Sequence replacements in a nanobody modelled against an acyl-CoA thioesterase

The target is an acyl-CoA thioesterase from an Acidobacteriota bacterium, possibly a single domain of the full protein, with the sequence MRRAVTAVRVRYPEVDRMGVVHHTHFFVWFEIGRTELLRHLGCTYAELEEQGIFMPVVEVFCRYRSPARYDELLEVETALQEVSISRVAFSYHLRRTGSDRVLAEGRTVHATVNRGGEVIRLPVTYRDLLSRP
The binder is a nanobody of 122 residues, numbered sequentially along the chain, and the starting design reads QVQLQESGGGLVQAGGSLRLSCAASGTIFLILDMGWYRQAPGKEREFVATIGLAGTTSYADSVKGRFTISRDNAKNTVYLQMNSLKPEDTAVYYCAVWAIPEGSGGRVKPYWGQGTQVTVSS

The predicted pose of the binder on its target:
Amino acid sequence: MRRAVTAVRVRYPEVDRMGVVHHTHFFVWFEIGRTELLRHLGCTYAELEEQGIFMPVVEVFCRYRSPARYDELLEVETALQEVSISRVAFSYHLRRTGSDRVLAEGRTVHATVNRGGEVIRLPVTYRDLLSRP
Amino acid sequence: QVQLQESGGGLVQAGGSLRLSCAASGTIFLILDMGWYRQAPGKEREFVATIGLAGTTSYADSVKGRFTISRDNAKNTVYLQMNSLKPEDTAVYYCAVWAIPEGSGGRVKPYWGQGTQVTVSS
Repeated sequence: MRRAVTAVRVRYPEVDRMGVVHHTHFFVWFEIGRTELLRHLGCTYAELEEQGIFMPVVEVFCRYRSPARYDELLEVETALQEVSISRVAFSYHLRRTGSDRVLAEGRTVHATVNRGGEVIRLPVTYRDLLSRP
Repeated sequence: QVQLQESGGGLVQAGGSLRLSCAASGTIFLILDMGWYRQAPGKEREFVATIGLAGTTSYADSVKGRFTISRDNAKNTVYLQMNSLKPEDTAVYYCAVWAIPEGSGGRVKPYWGQGTQVTVSS
């Protein structure tokens, strides 16, 4: 399974008055994680865009288990969950550095679209590249 | 429900600059991708630039190096700084936002602005 672990630190603007991270901010960390995963795979957003392929998010899911707090060092583990003809899905597990306990888990689904925003088939070369064990 | 307010268009001489803004408002759980498309008379709408929630950017080849997209997540606003404008950049520029409205169950919907005219004279 194609995966990467990316470190992030909870910053002051990300927390509420009680020092707790607003739960929608986890999606910022998920984006960071999938961007790094694609870079590791050699299939960056920039390379796809040069070929006229864009992958907007069309569905999100997040299960919140425990809060994250100011100045914690976290790790987002991002994995390619699914690669289909016109969709790519990622999964995410968020943990504190040094802990196996999952704070949150998530999933994003991305459609593959052309420059006009119309859904297209992801070319077979990219499906093969992203699907490799 | 999500509403988009675009501004910053106008008439400018070739080589000039403009800055477009688009603010999203309404009952929004989360705004994911934001961007700009454009449509010249008699042509299909085309991608210009997008920016993700964490700042990941994408640009059409025709604007790379001249246009810069940015966003302010606290204001739900996306900007397009357009430098070194050419007559070929003349178009209606549309703001596009992929957002999750409150109560949608995590489904993302595209929202489009009404457009702002950019005219570049030679």

Both the structures and the binding effects described here come from computation; none was measured. In its modelled pose the starting design lies across target helices and an adjoining strand. From CDR1, F29 sits against the target's H23 and T24, L30 against F27, and L32 against V57 and V60, while D33 lies uncomfortably near the like-charged E31. In CDR2, L53 covers the target's F27 and V28, the backbones of L53, A54 and T56 hydrogen-bond to E31, and S58 hydrogen-bonds to E49. In CDR3, W98 rests on the target's P56 and I100 on V60, while G106 and V108 pair backbone to backbone with V60 and V58. Framework residue F47 meets the target's F54. This design is the first template; each later design is compared with the best one so far.

The first design carries three replacements: G to R at position 52, W to Y at position 98 and G to R at position 106. In the template, G52 makes only marginal contact with the target's E31, W98 covers P56, and G106 offers V60 its backbone alone. The three replacements were evaluated together for their effect on binding to the target, and the predicted call is favorable, by a large margin. R52 now lies along the target's E31 and Y45 and forms a salt bridge with E49, Y98 keeps the contact with P56, and R106 keeps its backbone pairing while its side chain reaches V60 and F61. The binder's D33 is also no longer close to E31. A positive charge facing an acidic patch probably helps, though the three effects cannot be separated. All three replacements enter the template.

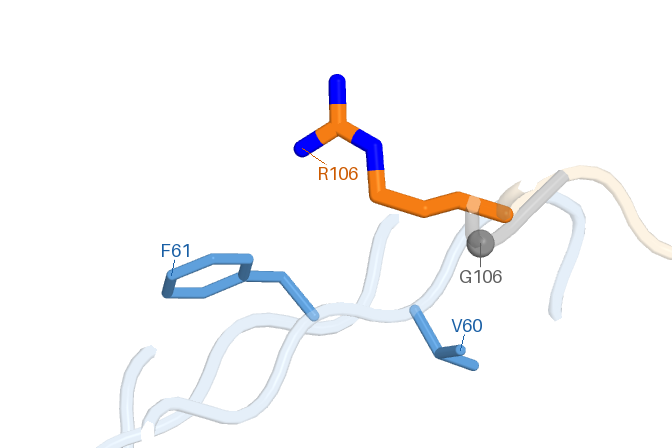
Close-up of the G to R replacement at position 106, with the old side chain in gray, the new one in orange and the target's V60 and F61 in blue. In every panel, a dashed line is a polar contact in that particular model; the text goes by what most predictions agree on, which may be fewer bonds.

The next design replaces L with I at position 30 and I with L at position 100. L30 touches the target's T24, F27 and V60, and I100 also rests on V60. As a result of the two replacements, predicted affinity toward the target is gained, and both are carried forward. I30 keeps T24 and F27 but gives up V60, and L100 only grazes V60. The binder's V108, itself unchanged, now reaches the target's E59 and V60 as well. That may compensate for the lost contacts, but the contacts do not show which replacement matters.

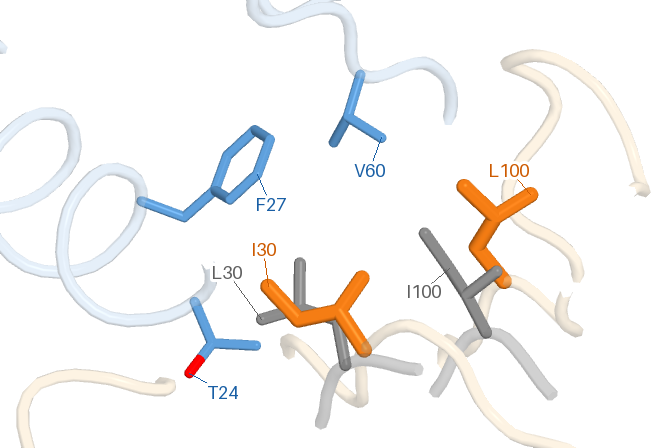
Close-up of the L to I replacement at position 30 and the I to L replacement at position 100, with the target's T24, F27 and V60.

Three positions change in the following design: F to A at position 29, L to R at position 53 and R to S at position 106. F29 lies against the target's H23 and F27, L53 against F27 and V28, and R106 against V60 and F61. For this variant, the predicted affinity shows a large loss, and the template is kept. A29 retains only a faint contact with T24, R53 no longer covers F27, and S106 keeps its backbone pairing without the side-chain contacts. R52 also loses a salt bridge with the target's E31, although T56 regains a hydrogen bond there. Less nonpolar surface against F27 is a plausible contributor, but the three replacements are not separated.

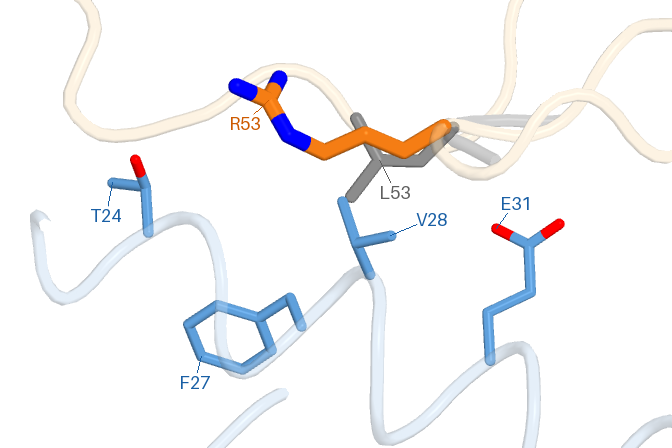
Close-up of the L to R replacement at position 53, with the target's T24, F27, V28 and E31.

A single replacement follows, I to V at position 31. I31 belongs to CDR1 but has no steady contact with the target. The predicted consequence for complex formation is no clear difference, and the template stays as it is. V31 makes no steady contact either, which fits the result: one small nonpolar side chain takes the place of another away from the interface.

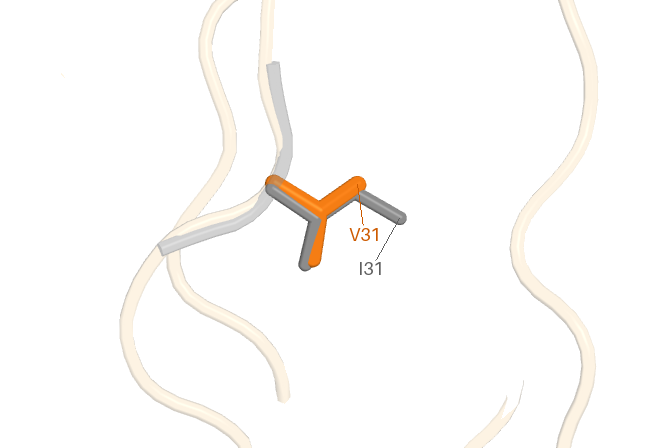
Close-up of the I to V replacement at position 31, where no target residue is close enough to be drawn.

The next design combines L to S at position 32 with R to K at position 52. L32 sits against the target's V57 and V60; R52 contacts E31 and Y45 and forms salt bridges with both E31 and E49. This binder is predicted to bind much more weakly than the template, which is retained. S32 keeps V57 but loses V60, K52 keeps E49 but loses E31, and the modelled pose shifts, taking the binder's I30 away from T24. Serine is smaller and more polar than leucine, which probably suits the two valines less well, but the lysine may share the blame.

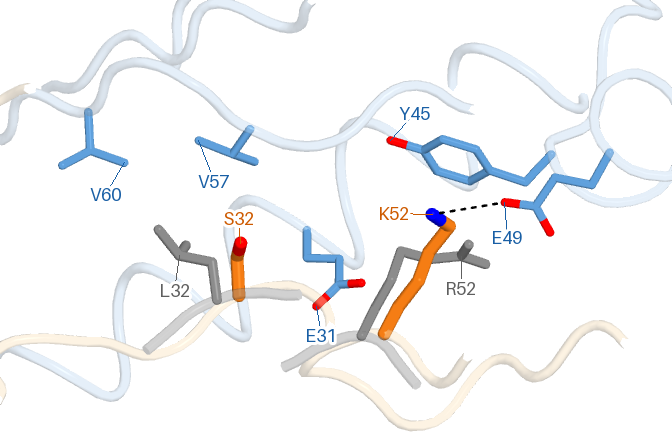
Close-up of the L to S replacement at position 32 and the R to K replacement at position 52, with the target's E31, Y45, E49, V57 and V60.

Here I becomes E at position 30 and V becomes G at position 108. I30 touches the target's T24 and F27, while V108 spans V57 to V60 and pairs through its backbone with V58. Adding the two replacements to the binder should make binding much weaker, according to the prediction, and neither is kept. The model does not settle on a reliable placement, so new contacts cannot be read. Glutamate would bring a charge toward nonpolar F27, and glycine has no side chain to cover the valines; either could contribute.

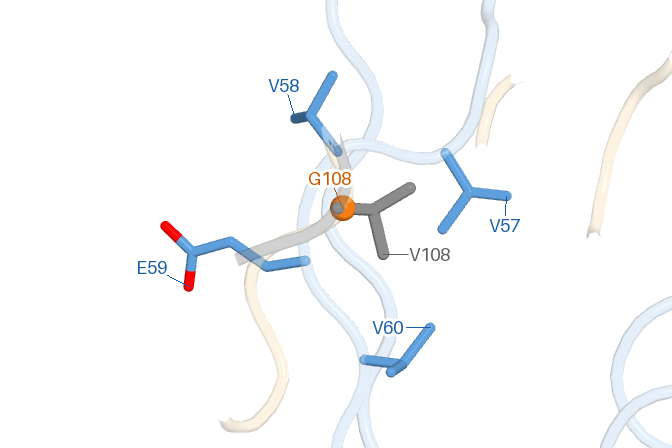
Close-up of the V to G replacement at position 108, laid onto the earlier design's pose, with the target's V57, V58, E59 and V60.

Another triple change follows: D to E at position 33, R to Y at position 52 and L to N at position 53. D33 rests on the target's P56, R52 bridges E31 and E49, and L53 covers F27 and V28. The set was evaluated for its effect on binding, and the predicted call is strongly unfavorable; the template does not change. The variant's placement is too uncertain to describe contacts. Tyrosine cannot supply arginine's positive charge to the two glutamates, a likely but unisolated part of the loss.

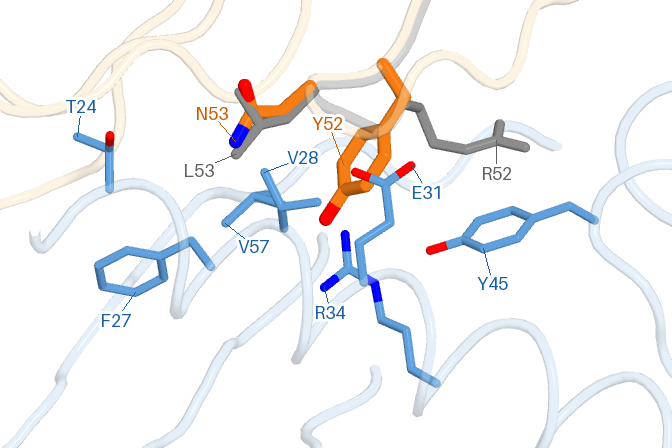
Close-up of the R to Y replacement at position 52 and the L to N replacement at position 53, laid onto the earlier design's pose, with the target's T24, F27, V28, E31, R34, Y45 and V57.

The next design has L to I at position 32, R to P at position 52 and L to H at position 53. These residues face, in turn, the target's V57 and V60, its E31, Y45 and E49, and its F27 and V28. As a result of the three replacements, predicted affinity is lost by a wide margin, and the template stands. Again no dependable pose emerges. Proline, like tyrosine, carries no charge to pair with the glutamates, which may explain part of the loss; the isoleucine cannot be judged from this combination.

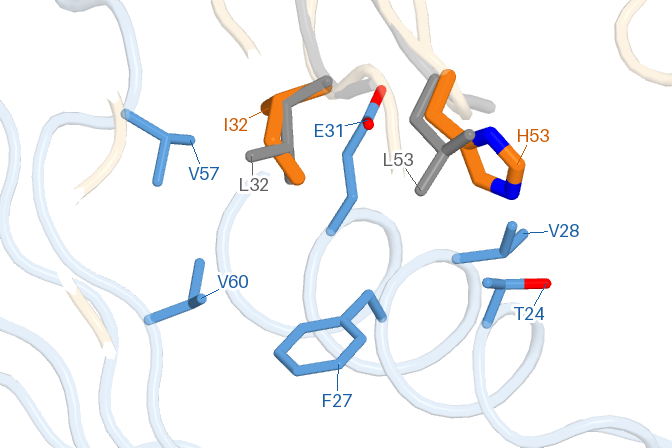
Close-up of the L to I replacement at position 32 and the L to H replacement at position 53, laid onto the earlier design's pose, with the target's T24, F27, V28, E31, V57 and V60.

Two replacements are then paired, L to D at position 32 and Y to T at position 98. L32 lies on the target's V57 and V60, and Y98 on P56. For this variant, the predicted affinity again shows a large loss, and the template is unchanged. The new contacts remain undefined. A charged aspartate is a poor match for two valines, though threonine, which lacks the aromatic ring, may also cost something.

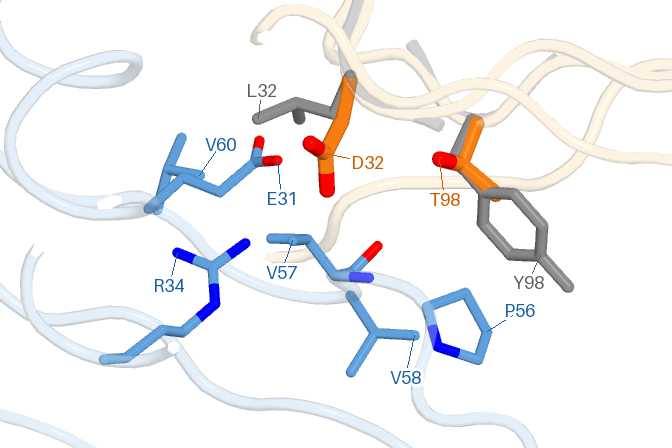
Close-up of the L to D replacement at position 32 and the Y to T replacement at position 98, laid onto the earlier design's pose, with the target's E31, R34, P56, V57, V58 and V60.

Position 52 is next changed by itself, from R to F. The arginine lies along the target's E31 and Y45 and holds salt bridges to E31 and E49. The predicted consequence for complex formation is a large loss, so R52 remains. F52 still touches E31 and Y45, but both salt bridges are gone, the pose shifts, and the binder's F29 leaves the target's F27. With only one residue altered, the loss points to the missing positive charge more directly than the earlier combinations do.

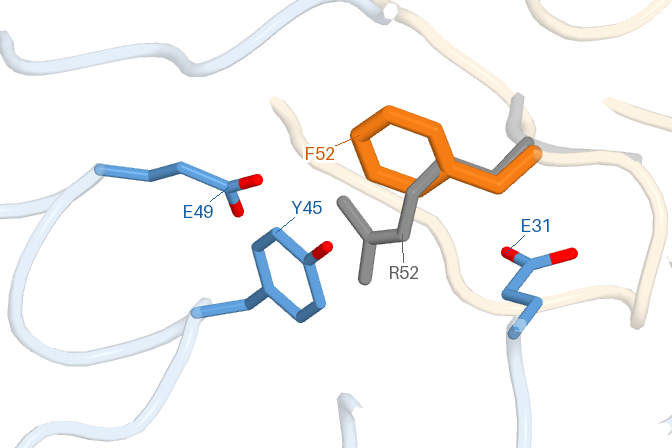
Close-up of the R to F replacement at position 52, with the target's E31, Y45 and E49.

The following design changes F to W at position 29, I to K at position 30 and L to F at position 53. All three original side chains touch the target's F27; F29 also meets H23, I30 meets T24 and L53 meets V28. This binder is predicted to bind far more weakly than the template, which is kept. Its pose is not resolved well enough to list contacts. Lysine places a charge where a nonpolar side chain met F27, a possible cause, but the two aromatic replacements cannot be excluded.

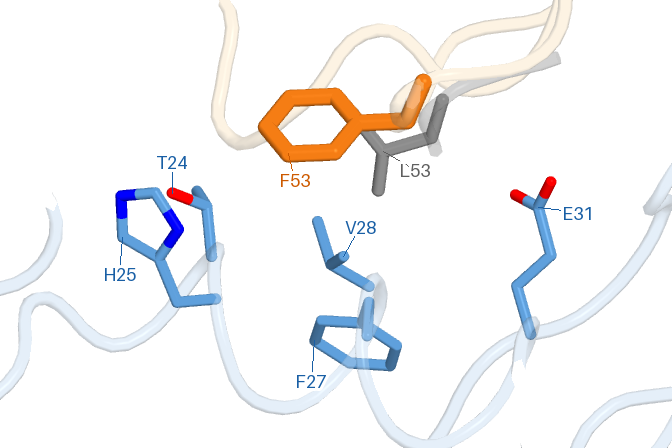
Close-up of the L to F replacement at position 53, laid onto the earlier design's pose, with the target's T24, H25, F27, V28 and E31.

S to T at position 58 is now joined by R to F at position 106. S58 hydrogen-bonds to the target's E49, while R106 pairs by its backbone with V60 and lays its side chain on V60 and F61. Adding both to the binder should make binding much weaker, by prediction, and neither is adopted. The model leaves the new arrangement unclear. The earlier contacts do not explain the loss, since phenylalanine could in principle also meet V60 and F61.

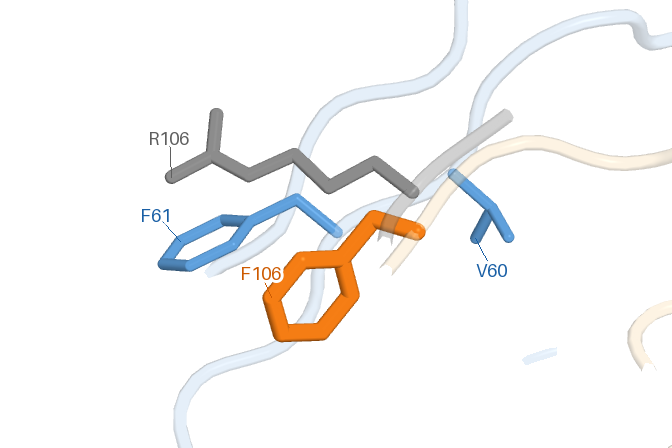
Close-up of the R to F replacement at position 106, with the target's V60 and F61.

Three modest-looking changes come next: F to W at position 29, L to I at position 32 and G to A at position 55. F29 touches the target's H23 and F27, L32 touches V57 and V60, and G55 only skirts E31. The combination was evaluated for its effect on binding, and the predicted call is unfavorable by a large margin; the template holds. No trustworthy pose is available. All three replacements remain nonpolar, so polarity does not account for the result; tryptophan's extra bulk is one possibility.

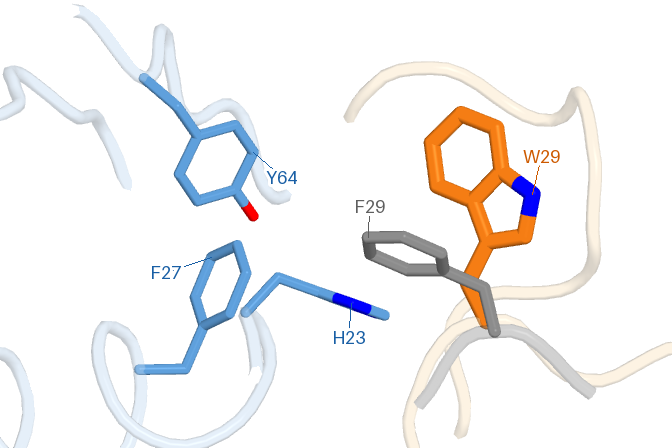
Close-up of the F to W replacement at position 29, laid onto the earlier design's pose, with the target's H23, F27 and Y64.

A lone replacement then turns T into P at position 56, in CDR2. T56 makes only slight contact with the target's E31. As a result of this replacement, predicted affinity toward the target is gained, and P56 joins the template. P56 itself touches E31 no more than threonine did. Elsewhere, the binder's S58 moves onto the target's F54 and gives up its hydrogen bond to E49, while K64 forms a salt bridge with E50. That new pairing of opposite charges may help, but the contacts do not fully explain the gain.

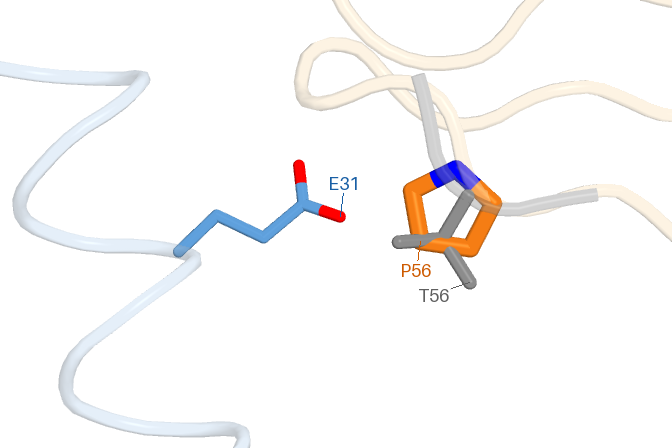
Close-up of the T to P replacement at position 56, with the target's E31.

On this template, I becomes Q at position 30 and L becomes F at position 32. I30 rests against the target's T24 and F27, and L32 against V57 and V60. For this variant, the prediction is parity in affinity, and the template is left alone. Q30 keeps both contacts and adds a hydrogen bond to T24; F32 keeps both valines and also reaches F27. Retained contacts fit the unchanged outcome, although one replacement could be masking the other.

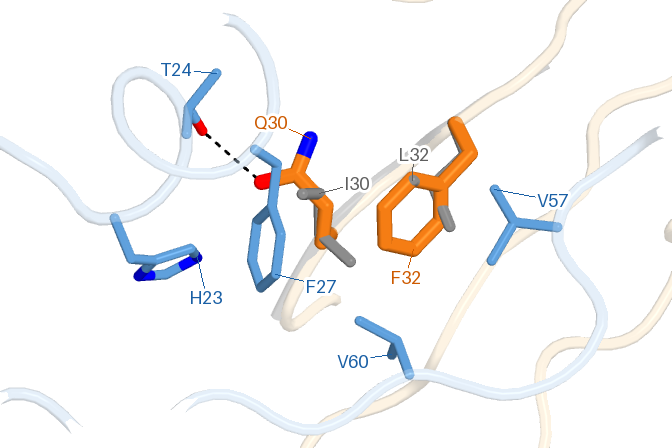
Close-up of the I to Q replacement at position 30 and the L to F replacement at position 32, with the target's H23, T24, F27, V57 and V60.

R to F at position 52 returns, now in the presence of P56. As before, R52 contacts the target's E31 and Y45 and bridges E31 and E49. The predicted consequence for complex formation is a loss, plain but smaller than on the earlier template, and R52 is kept. F52 again touches E31 and Y45 without a salt bridge. The binder's D33 also loses the target's P56 and its hydrogen bond to the backbone of V57, and F47 loses F54. The missing charge remains the simplest explanation on both templates.

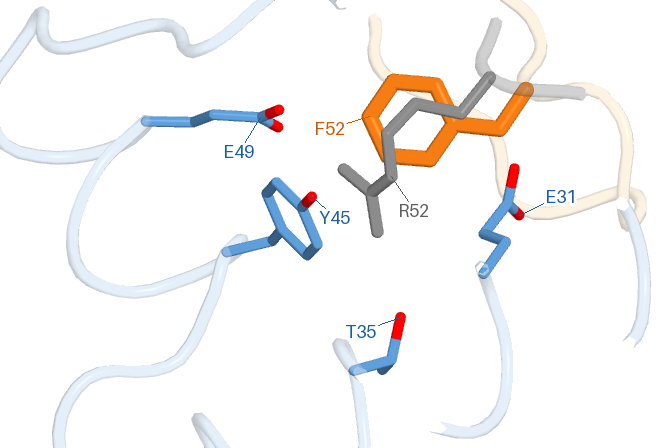
Close-up of the R to F replacement at position 52 in the later template, with the target's E31, T35, Y45 and E49.

Position 108 is then altered alone, V to F. V108 contacts the target's V57, V58, E59 and V60 and pairs backbone to backbone with V58. This binder is predicted to bind much more weakly than the template, and V108 stays. F108 keeps every one of those contacts, and the binder's R107 even gains a salt bridge with E59. However, L32 loses V60, and D33 loses both P56 and the backbone of V57. The larger ring may disturb neighboring CDR1 contacts.

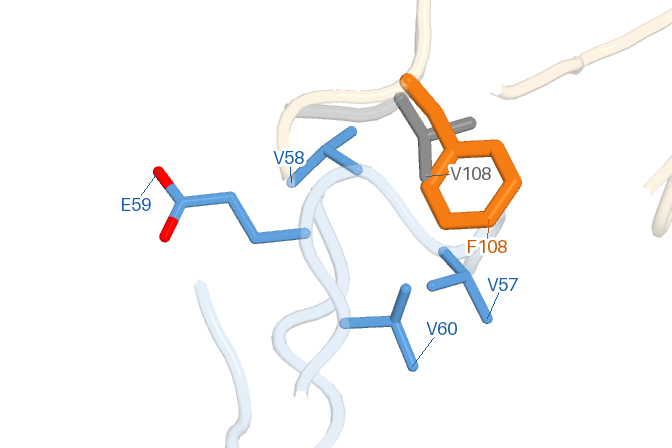
Close-up of the V to F replacement at position 108, with the target's V57, V58, E59 and V60.

The last design pairs L to W at position 53 with P to Y at position 56. L53 covers the target's F27 and V28, and P56 lies only lightly against E31. Adding both should make binding much weaker, according to the prediction, so neither is carried forward. W53 keeps V28 and its backbone hydrogen bond to E31 but loses F27, while Y56 gains E31, I32 and T35. The binder's F29 gains T24 and S58 regains E49, yet L32 loses V60 and D33 loses P56 and V57. The added bulk may disrupt the fit, but which residue is responsible remains open.

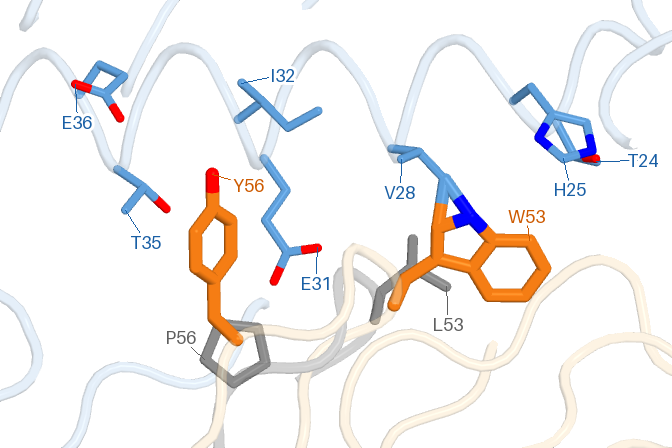
Close-up of the L to W replacement at position 53 and the P to Y replacement at position 56, with the target's T24, H25, V28, E31, I32, T35 and E36.

The overall best is therefore the design that introduced P56, which also carries R52, Y98, R106, I30 and L100 and is predicted to be far better than the starting design: QVQLQESGGGLVQAGGSLRLSCAASGTIFIILDMGWYRQAPGKEREFVATIRLAGPTSYADSVKGRFTISRDNAKNTVYLQMNSLKPEDTAVYYCAVYALPEGSGRRVKPYWGQGTQVTVSS

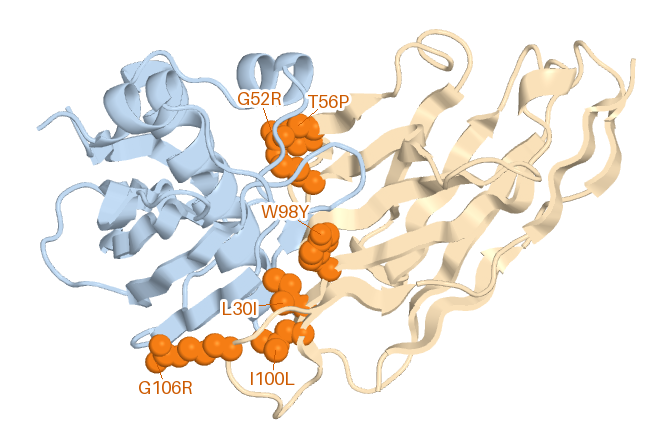
The whole final complex, with the target in pale blue, the binder in pale orange and the side chains that differ from the start shown as orange spheres.

Taken together, the predictions favor a binder that sets a nonpolar CDR1 and CDR2 surface against the target's F27, V28, V57 and V60, and a positive charge against its E31 and E49. The clearest requirement is arginine at position 52, since phenylalanine alone loses on two templates; lysine, tyrosine and proline also fail, but in company. Valine at position 108 is favored over phenylalanine, tested alone, while glycine there is doubtful. Proline at position 56 is favored over threonine, also tested alone.

Other lessons are less certain. Position 32 appears to want a nonpolar side chain: phenylalanine is tolerated alongside Q30, whereas serine and aspartate appear only in losing combinations. Position 30 accepts isoleucine and, in that same pair, glutamine; charged replacements there look risky. Phenylalanine at position 29 and leucine at position 53 are best kept, though none of their replacements was tested alone. Arginine at position 106 and tyrosine at position 98 arrived in a favorable group, and their replacements failed only in combinations. D33, F47, S58 and K64 supply supporting contacts worth preserving, whereas position 31 tolerates valine and offers little leverage. What to avoid, on these predictions, is losing the charge at position 52 or adding bulk at position 108.